Client: The target is a ricin B lectin domain-containing protein from Pseudonocardiaceae, with this sequence: MVGSRVKKVAAVLGAAALAAGGVAGSAASAEPGAEAVGFMLAANLNNRCLNIADANPYRGAMAHMWDCGGWAQQRWSWRGEQLVTDLDGGQCLDVRGANGDTGAAVGLYDCIDQPQQHWYWQGSELRNRINGKCLTVLAGNWWNGAAVVMWECVGAADQQWHTT

The starting minibinder is: MLHIHEFFDYKGKISKKDIKKMKKELKKLLKKYKKKLKGRLNYKLSDESLNIEITDPNISDENGDKYSPETIELQIEINKIFKKYF

In silico complex, binder last:
Amino acid sequence: MVGSRVKKVAAVLGAAALAAGGVAGSAASAEPGAEAVGFMLAANLNNRCLNIADANPYRGAMAHMWDCGGWAQQRWSWRGEQLVTDLDGGQCLDVRGANGDTGAAVGLYDCIDQPQQHWYWQGSELRNRINGKCLTVLAGNWWNGAAVVMWECVGAADQQWHTT
Amino acid sequence: MLHIHEFFDYKGKISKKDIKKMKKELKKLLKKYKKKLKGRLNYKLSDESLNIEITDPNISDENGDKYSPETIELQIEINKIFKKYF
Repeated sequence: MVGSRVKKVAAVLGAAALAAGGVAGSAASAEPGAEAVGFMLAANLNNRCLNIADANPYRGAMAHMWDCGGWAQQRWSWRGEQLVTDLDGGQCLDVRGANGDTGAAVGLYDCIDQPQQHWYWQGSELRNRINGKCLTVLAGNWWNGAAVVMWECVGAADQQWHTT
Repeated sequence: MLHIHEFFDYKGKISKKDIKKMKKELKKLLKKYKKKLKGRLNYKLSDESLNIEITDPNISDENGDKYSPETIELQIEINKIFKKYF
């Protein structure tokens, strides 16, 4: 099964290769010249989406939860382990201040290749390299505008995510 | 400065009697936290919805990179109240 080995390579490069499979052969391949539309990240808690508040494209913008609407402020693409927003300027999802503590806020910052912008899957958990903690809907709050934070991974639905 | 803006729409989701009870609990909680957050909590509480706006006053860092314990506590306590009714 070619897919198994390719999937492993794509998974190792998956964080990077959501941008085209990990080999810089884009010039040779004719299709899929269609740019992949950025994916949304929905919490298993309630299928609401990670959203950049007010569609603010600038550094310091806050991430929170909102009904999924397919808008640029809810769409992400992998660049290596970085999650790049579809908002203008292409900033990265970032643990604010590189703060390793429980309760650290999450938002946009200039894309810099540092651990606070490196995200990886562990099962359905989306974890950050800065602290090994889980992206979490604060307190499991299931309504629009709920804050997202870094929190100890405890296996609860408010720390479980899926792409959609 | 960390900012939370929340909206919970409960129009038609619970009885008028339960809305009255829930609002009483929420008012008590929100008044307490308006003091604890030194006025950086604003809210609109009605028979149909709760709107909350928090500007987190992380005293140790003017730009704030972590939600304060008071902000986290408020969010947990709102959840506890809502779980009684929803």

Consultant: All the structures and binding outcomes here are computational predictions, and none has been measured.

Client: What happens if the binder's Glu6, in the first strand, goes to Ala?

Consultant: That is expected to be a weaker binder. Glu6 hydrogen-bonds to the target's Trp143 and lies against that residue, Gly145 and Ala146. With Ala, the binder cannot be placed reliably on the target. A methyl group is short and cannot hydrogen-bond, which probably leaves this strand less well anchored. The starting design remains the baseline.

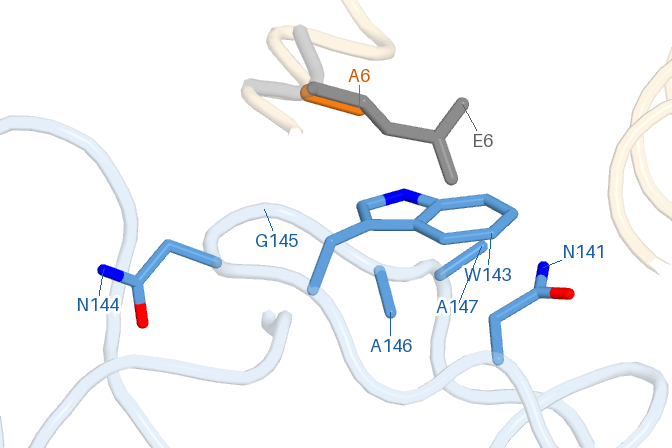
Glu6 to Ala near the target's Trp143, Gly145 and Ala146, with the old side chain gray, the new one orange and target residues blue. In every panel, a dashed line is a polar contact in that particular model; the discussion ignores those that don't recur across predictions.

Client: And Lys66 to Tyr, in the binder's loop before the second helix?

Consultant: Predicted affinity is much lower. Lys66 forms a salt bridge with the target's Asp101 and rests against Gly103 and Ala104. Tyr replaces a flexible, positively charged chain with a neutral ring, and no dependable binding arrangement emerges. The missing charge is a likely cause, though bulk could also matter.

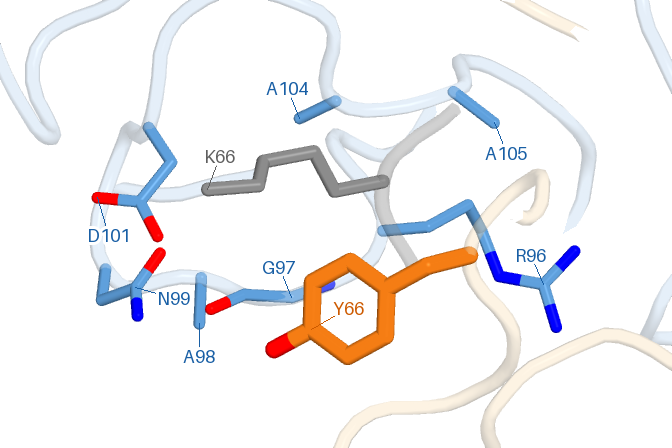
Lys66 to Tyr, with the target's Asn99, Asp101 and Ala104.

Client: What about Lys66 to Ile?

Consultant: This also ranks far lower, and its position on the target is uncertain. Ile is smaller than Tyr but equally unable to pair with the target's Asp101. That points toward charge as the shared problem, and the baseline keeps Lys.

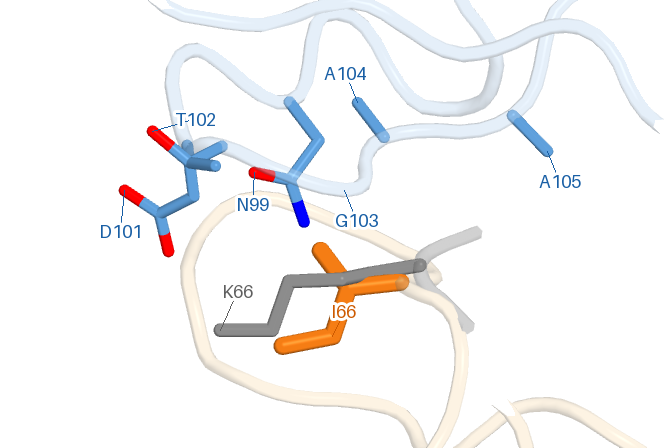
Lys66 to Ile, laid onto the earlier design's pose, beside the target's Asp101, Gly103 and Ala104.

Client: Suppose the binder takes Leu2 to Gln, Asp65 to Val and Gln75 to Leu together.

Consultant: The combination is expected to hurt badly. Leu2, near the N-terminus, only grazes the target's Met62. Asp65, in the loop, lies against the target's Arg96 and Gly97 and makes a backbone hydrogen bond with Ala105. Gln75, in the second helix, touches the target's Leu138 and hydrogen-bonds to Asn141. Branched Val might distort the loop, and Leu cannot make Gln's side-chain bond, but the modelled complex is too uncertain to show which mutation matters.

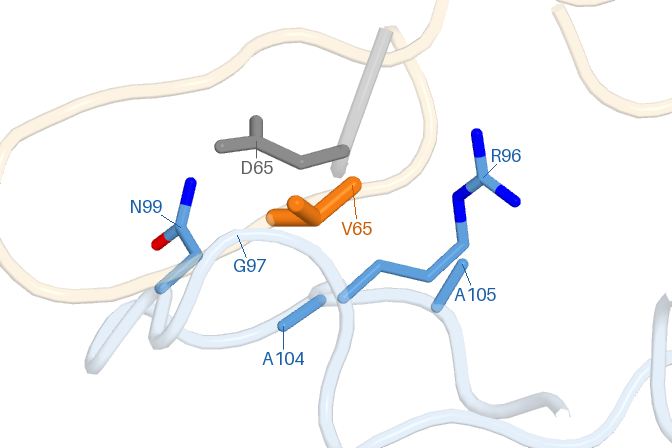
Asp65 to Val, laid onto the earlier design's pose, near the target's Arg96, Gly97 and Ala105.

Client: How does a design with Lys66 to Thr, Ile72 to Lys and Gln75 to Ser fare?

Consultant: It is predicted to destabilize the complex severely, leaving no trustworthy picture of the interface. Thr cannot form the salt bridge to the target's Asp101. Ile72, in the binder's second helix, sits against the target's Leu138 and Trp151, a hydrophobic spot that should suit a charge poorly. Ser may be too short to reach the target's Asn141. Any of these could contribute.

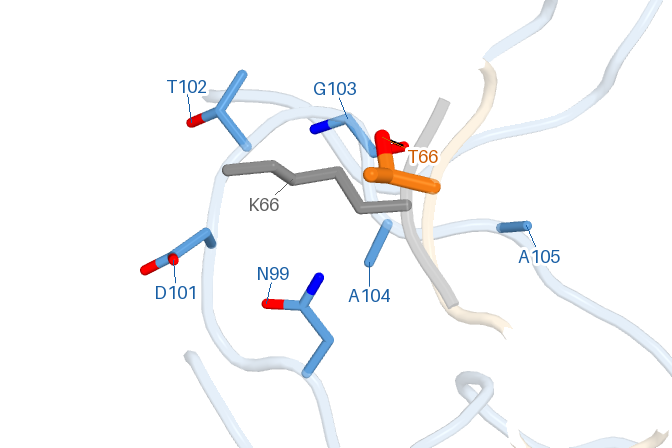
Lys66 to Thr, with the target's Asp101, Gly103 and Ala104.

Client: Next is Phe8 to Ile, in the binder's first strand.

Consultant: That is expected to be a stronger binder, and it becomes the baseline. Both Phe and Ile lie against the target's Trp142 and Trp143. Elsewhere, the binder's Lys66 loses touch with the target's Gly103, and its Lys83 with Trp142, so the contacts don't explain the gain. Ile favors strands and may fit more comfortably beside the tryptophan rings, but that is an inference.

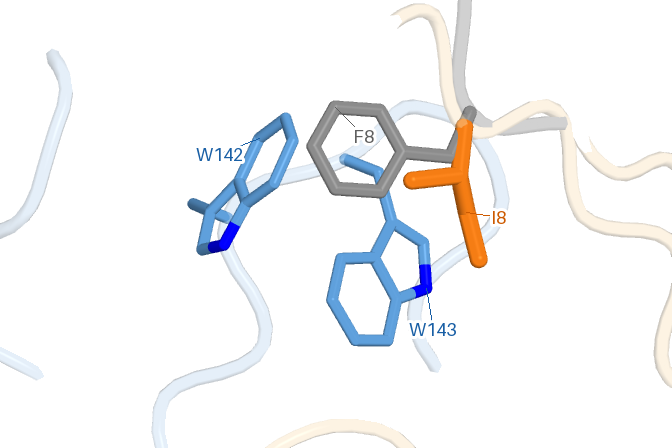
Phe8 to Ile beside the target's Trp142 and Trp143.

Client: On that background, what do His5 to Lys, Ile19 to Leu and Ile76 to Tyr do?

Consultant: Together they are expected to help, and all are carried forward. In the binder's second helix, Ile76 only brushes the target's Ala139, whereas the larger Tyr settles against it. Lys5, in the first strand, keeps His's faint contact with the target's Asn144 and Gly145 and just reaches Asp54. Position 19, in the first helix, makes no lasting target contact either way. The binder's Lys83 regains the target's Trp142, while Ile8 loses it. Better packing by Tyr76 is plausible, but no design tests it alone.

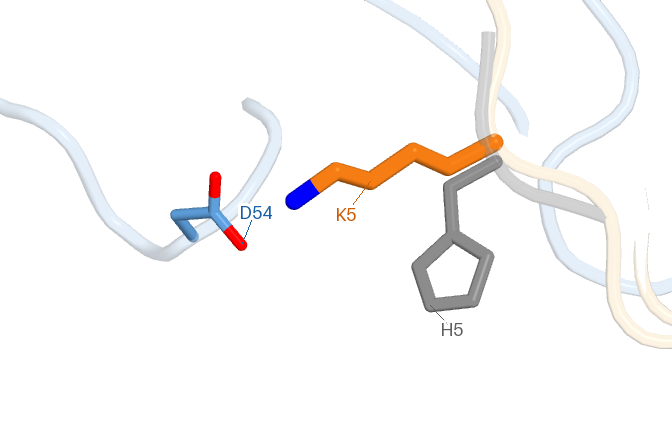
His5 to Lys, with the target's Asp54.

Client: What about Asn42 to Asp, in the binder's second strand?

Consultant: Predicted affinity is about the same, so the baseline keeps Asn. Neither residue has a steady contact with the target, which probably explains why the added charge matters little. The binder's His3 now meets the target's Met62, and its Ser60 gains a backbone hydrogen bond to Arg96, without any clear benefit.

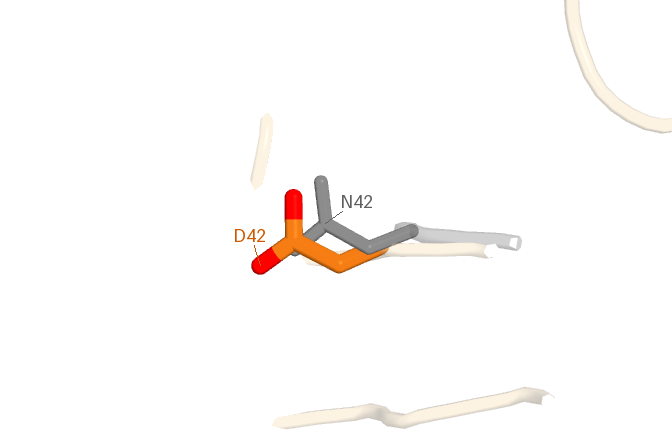
Asn42 to Asp, with no target residue close enough to be drawn.

Client: And Ile8 back to Phe, along with Ser15 to Pro and Gln75 to Leu?

Consultant: That design ranks far lower and has no well-defined placement. Ile8 rests on the target's Trp143, and restoring Phe undoes an earlier gain. Ser15 is in a binder loop with no regular target contact, though Pro could strain the backbone. Leu75 again removes the side chain that hydrogen-bonds to the target's Asn141. Its appearance in another poor design makes it a suspect, but it is never isolated.

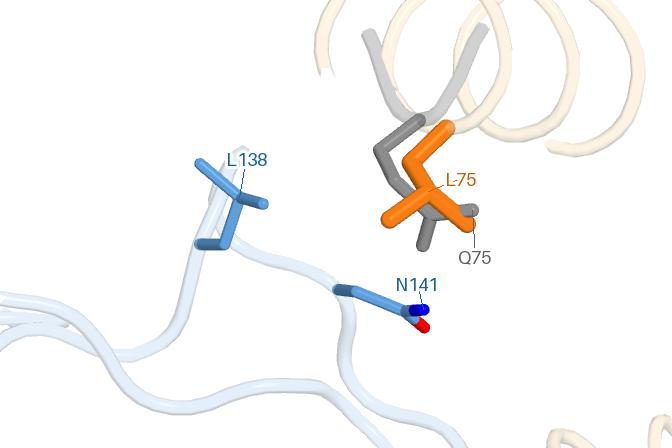
Gln75 to Leu near the target's Leu138 and Asn141.

Client: What if the binder's Glu6 becomes Asp?

Consultant: The ranking is essentially unchanged, and Glu stays. Asp keeps the hydrogen bond and packing with the target's Trp143, though it no longer reaches Gly145. The binder's Ile8 gains contact with the target's Trp142 as Phe82 and Lys83 lose it, and Ser60 gains its backbone bond to Arg96. Set beside the Ala result, this suggests that a carboxylate able to bond with Trp143 matters more than its exact reach.

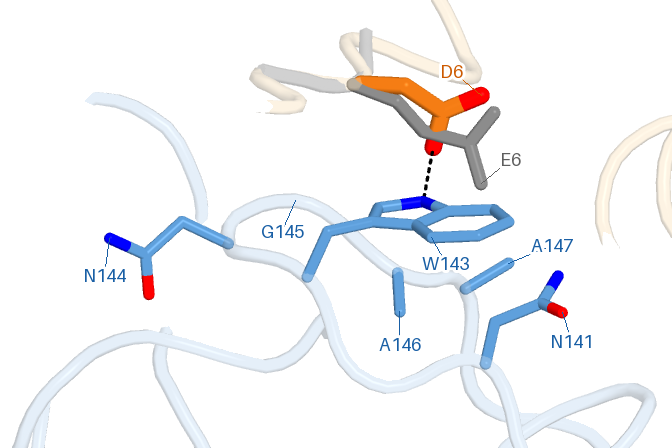
Glu6 to Asp, with the target's Trp143 and Gly145.

Client: How about Phe82 to Leu, in the binder's second helix?

Consultant: It is predicted to stabilize the complex, and Leu82 joins the baseline. Leu touches the target's Trp142 and Trp143 just as Phe does, so the contacts alone give no reason. Leu favors helices and may nestle more easily against the rings. As at position 8, an aliphatic side chain ranks above Phe beside these tryptophans.

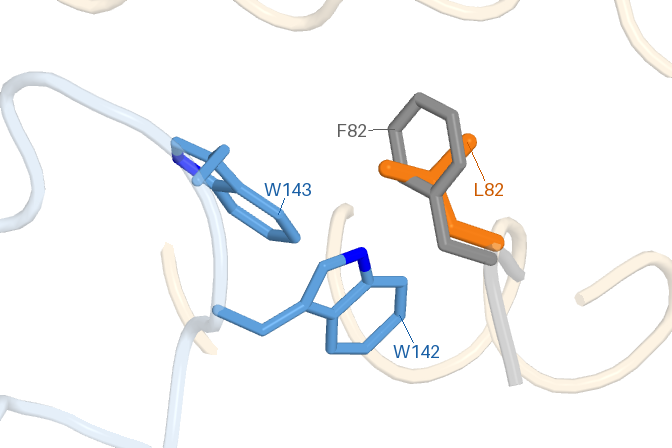
Phe82 to Leu against the target's Trp142 and Trp143.

Client: What does Lys66 to Glu do?

Consultant: It is expected to be a much weaker binder. The salt bridge to the target's Asp101 and the contact with Gly103 disappear. Glu hydrogen-bonds to the target's Asn99 but puts a negative charge close to Asp101. The binder's Phe7 also leaves the target's Trp66, while Leu2 meets Arg96 and Lys5 forms a salt bridge with Asp54. Those gains don't compensate. With Tyr and Ile, this supports a need for positive charge at position 66.

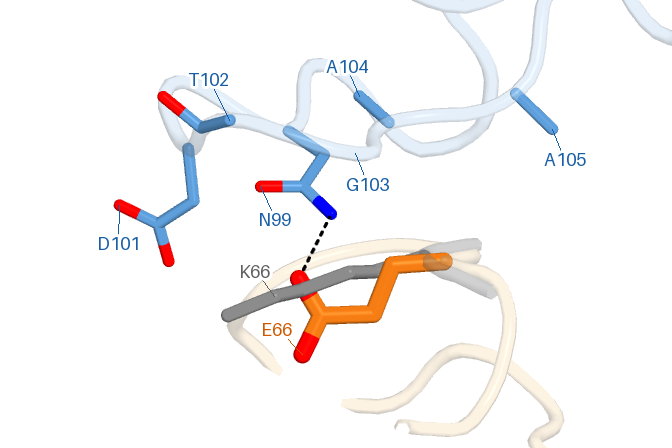
Lys66 to Glu near the target's Asn99, Asp101 and Gly103.

Client: Now take Glu6 to Gln, Ser60 to Leu and Ile72 to Leu.

Consultant: Predicted affinity is far lower, with no reliable bound structure. Gln removes the charge from the group that bonds to the target's Trp143. Ser60, in a binder loop, has a backbone hydrogen bond to the target's Arg96, which bulkier Leu might disturb. Leu72 stays hydrophobic but presents a different shape to the target's Leu138 and Trp151. Their effects can't be separated.

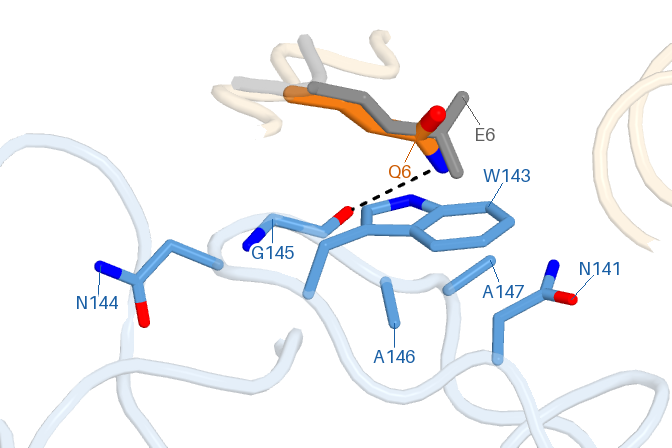
Glu6 to Gln, with the target's Trp143, Asn144 and Gly145.

Client: And Asn79 to Asp, in the binder's second helix?

Consultant: That is expected to hurt greatly. Asn79 hydrogen-bonds to the target's Asn141 and to the backbone of Ala139, while Asp makes only glancing contact there. Asn's amide can donate hydrogen bonds and a carboxylate cannot, which likely explains the loss. The binder's Gln75 also trades its hydrogen bond with Asn141 for one involving backbone. Its Phe7 leaves the target's Trp66, and Ile8 replaces Lys83 against Trp142.

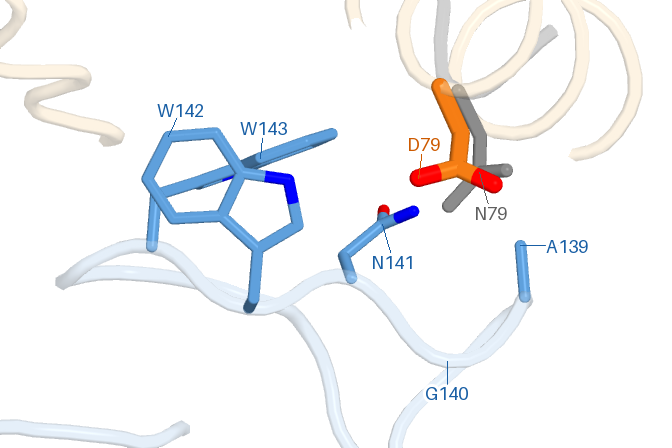
Asn79 to Asp beside the target's Ala139 and Asn141.

Client: What of Glu6 to Leu, Asp61 to Asn and Leu82 to Val?

Consultant: This set ranks much lower. Leu6 still lies against the target's Trp143 and Gly145 but makes no hydrogen bond. The smaller Val82 keeps the target's Trp142 and loses Trp143. In the binder's loop, Asp61 grazes the target's Arg96, whereas Asn meets Gly60. Despite some new contacts elsewhere, the binder's Ile4 leaves the target's Ala147 and its Tyr67 loses a backbone bond with Gly103. A looser grip on Trp143 may contribute, though no single mutation can be blamed.

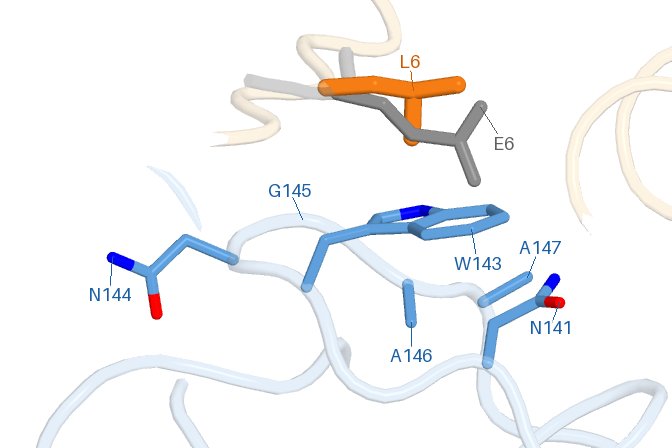
Glu6 to Leu, with the target's Trp143 and Gly145.

Client: What happens with Tyr67 to Lys, in the binder's loop?

Consultant: It is predicted to destabilize the complex greatly. Tyr67 covers the target's Ala105, Ala147 and Val149, while its backbone hydrogen-bonds with Gly103. With Lys, the binding arrangement becomes uncertain. A slender, charged chain is probably a poor substitute for a broad ring on this nonpolar patch.

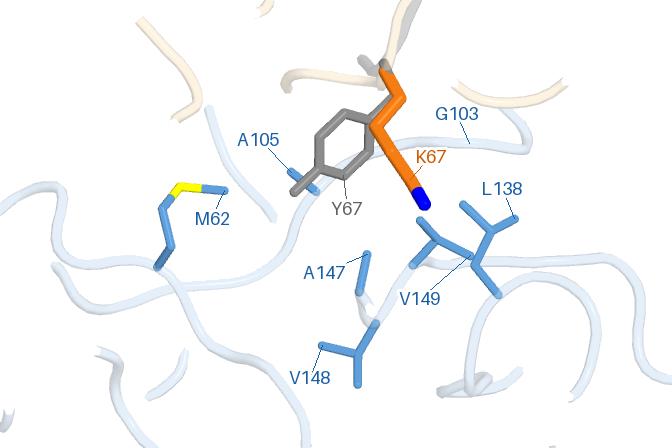
Tyr67 to Lys, laid onto the earlier design's pose, near the target's Ala105, Ala147 and Val149.

Client: And Ile78 to Gln, in the binder's second helix?

Consultant: Predicted affinity is much lower. Gln still touches the target's Trp143, as Ile does. The binder's Lys5 gains a salt bridge with the target's Asp54, and its Phe7 loses Trp66. These shifts don't clearly account for so large a drop. Possibly a polar amide is costly to bury where Ile offers the tryptophan a hydrophobic surface.

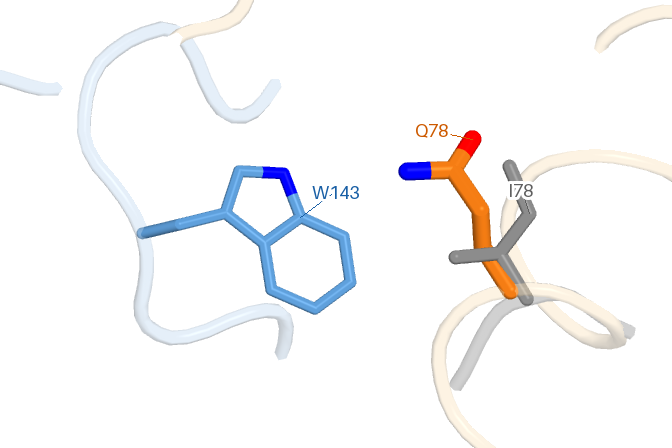
Ile78 to Gln beside the target's Trp143.

Client: How do Lys66 to Pro, Tyr67 to His and Phe86 to Arg fare together?

Consultant: The result is expected to be a far weaker binder. Pro66 touches the target's Met62 and gives up the Asp101 salt bridge. His67 keeps the target's Ala105 and Val149 but loses Ala147 and the backbone bond with Gly103. The binder's Asp65 also loses its backbone bond with Ala105, and Gln75 its bond to Asn141. At the binder's C-terminus, Arg86 lies against the target's Trp142, which Phe only skims, yet this and other new contacts don't offset the losses. A disrupted loop seems likely, although the mutations' shares are unknown.

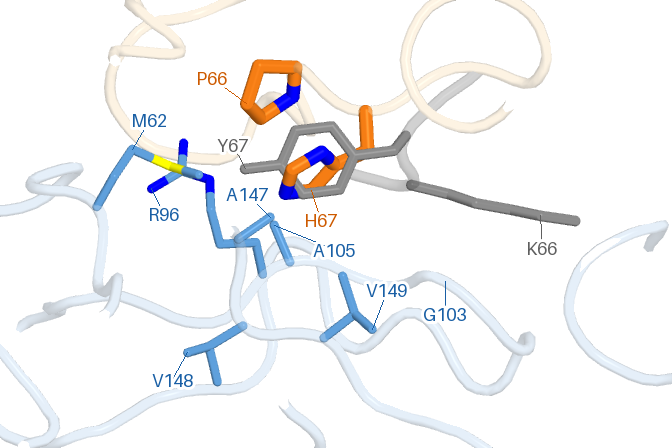
Tyr67 to His and Lys66 to Pro, with the target's Met62, Gly103, Ala105, Ala147 and Val149.

Client: Which design is best overall?

Consultant: The one carrying His5 to Lys, Phe8 to Ile, Ile19 to Leu, Ile76 to Tyr and Phe82 to Leu. It ranks far higher than the start, and its interface is predicted with confidence. Its sequence is: MLHIKEFIDYKGKISKKDLKKMKKELKKLLKKYKKKLKGRLNYKLSDESLNIEITDPNISDENGDKYSPETIELQYEINKILKKYF

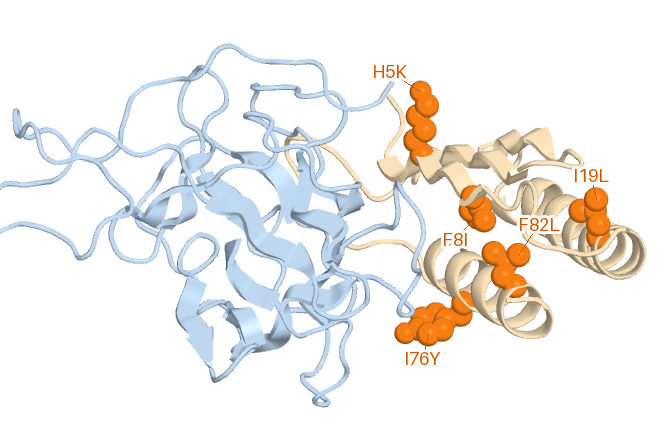
The whole final complex, with the target pale blue, the binder pale orange and the side chains that differ from the start as orange spheres.

Client: So what does this target want from a binder?

Consultant: The predictions favor hydrophobic side chains around the target's Trp142 and Trp143: Ile at binder positions 8 and 78 and Leu at 82. They also favor Tyr67 over the target's Ala105, Ala147 and Val149. The best design places Ile72 against the target's Leu138 and Trp151, and Tyr76 against Ala139 and Trp151, though neither is tested alone.

Among polar groups, they favor Lys66 facing the target's Asp101, Glu or Asp at position 6 for Trp143, and Asn79 for Ala139 and Asn141, probably supported by Gln75. Backbone hydrogen bonds from the binder's Phe7, Asp65 and Tyr67 to the target's Asn144, Ala105 and Gly103 look worth preserving.

They argue against removing or reversing the charge at position 66, trimming position 6 to Ala, or putting Lys at 67, Gln at 78 or Asp at 79.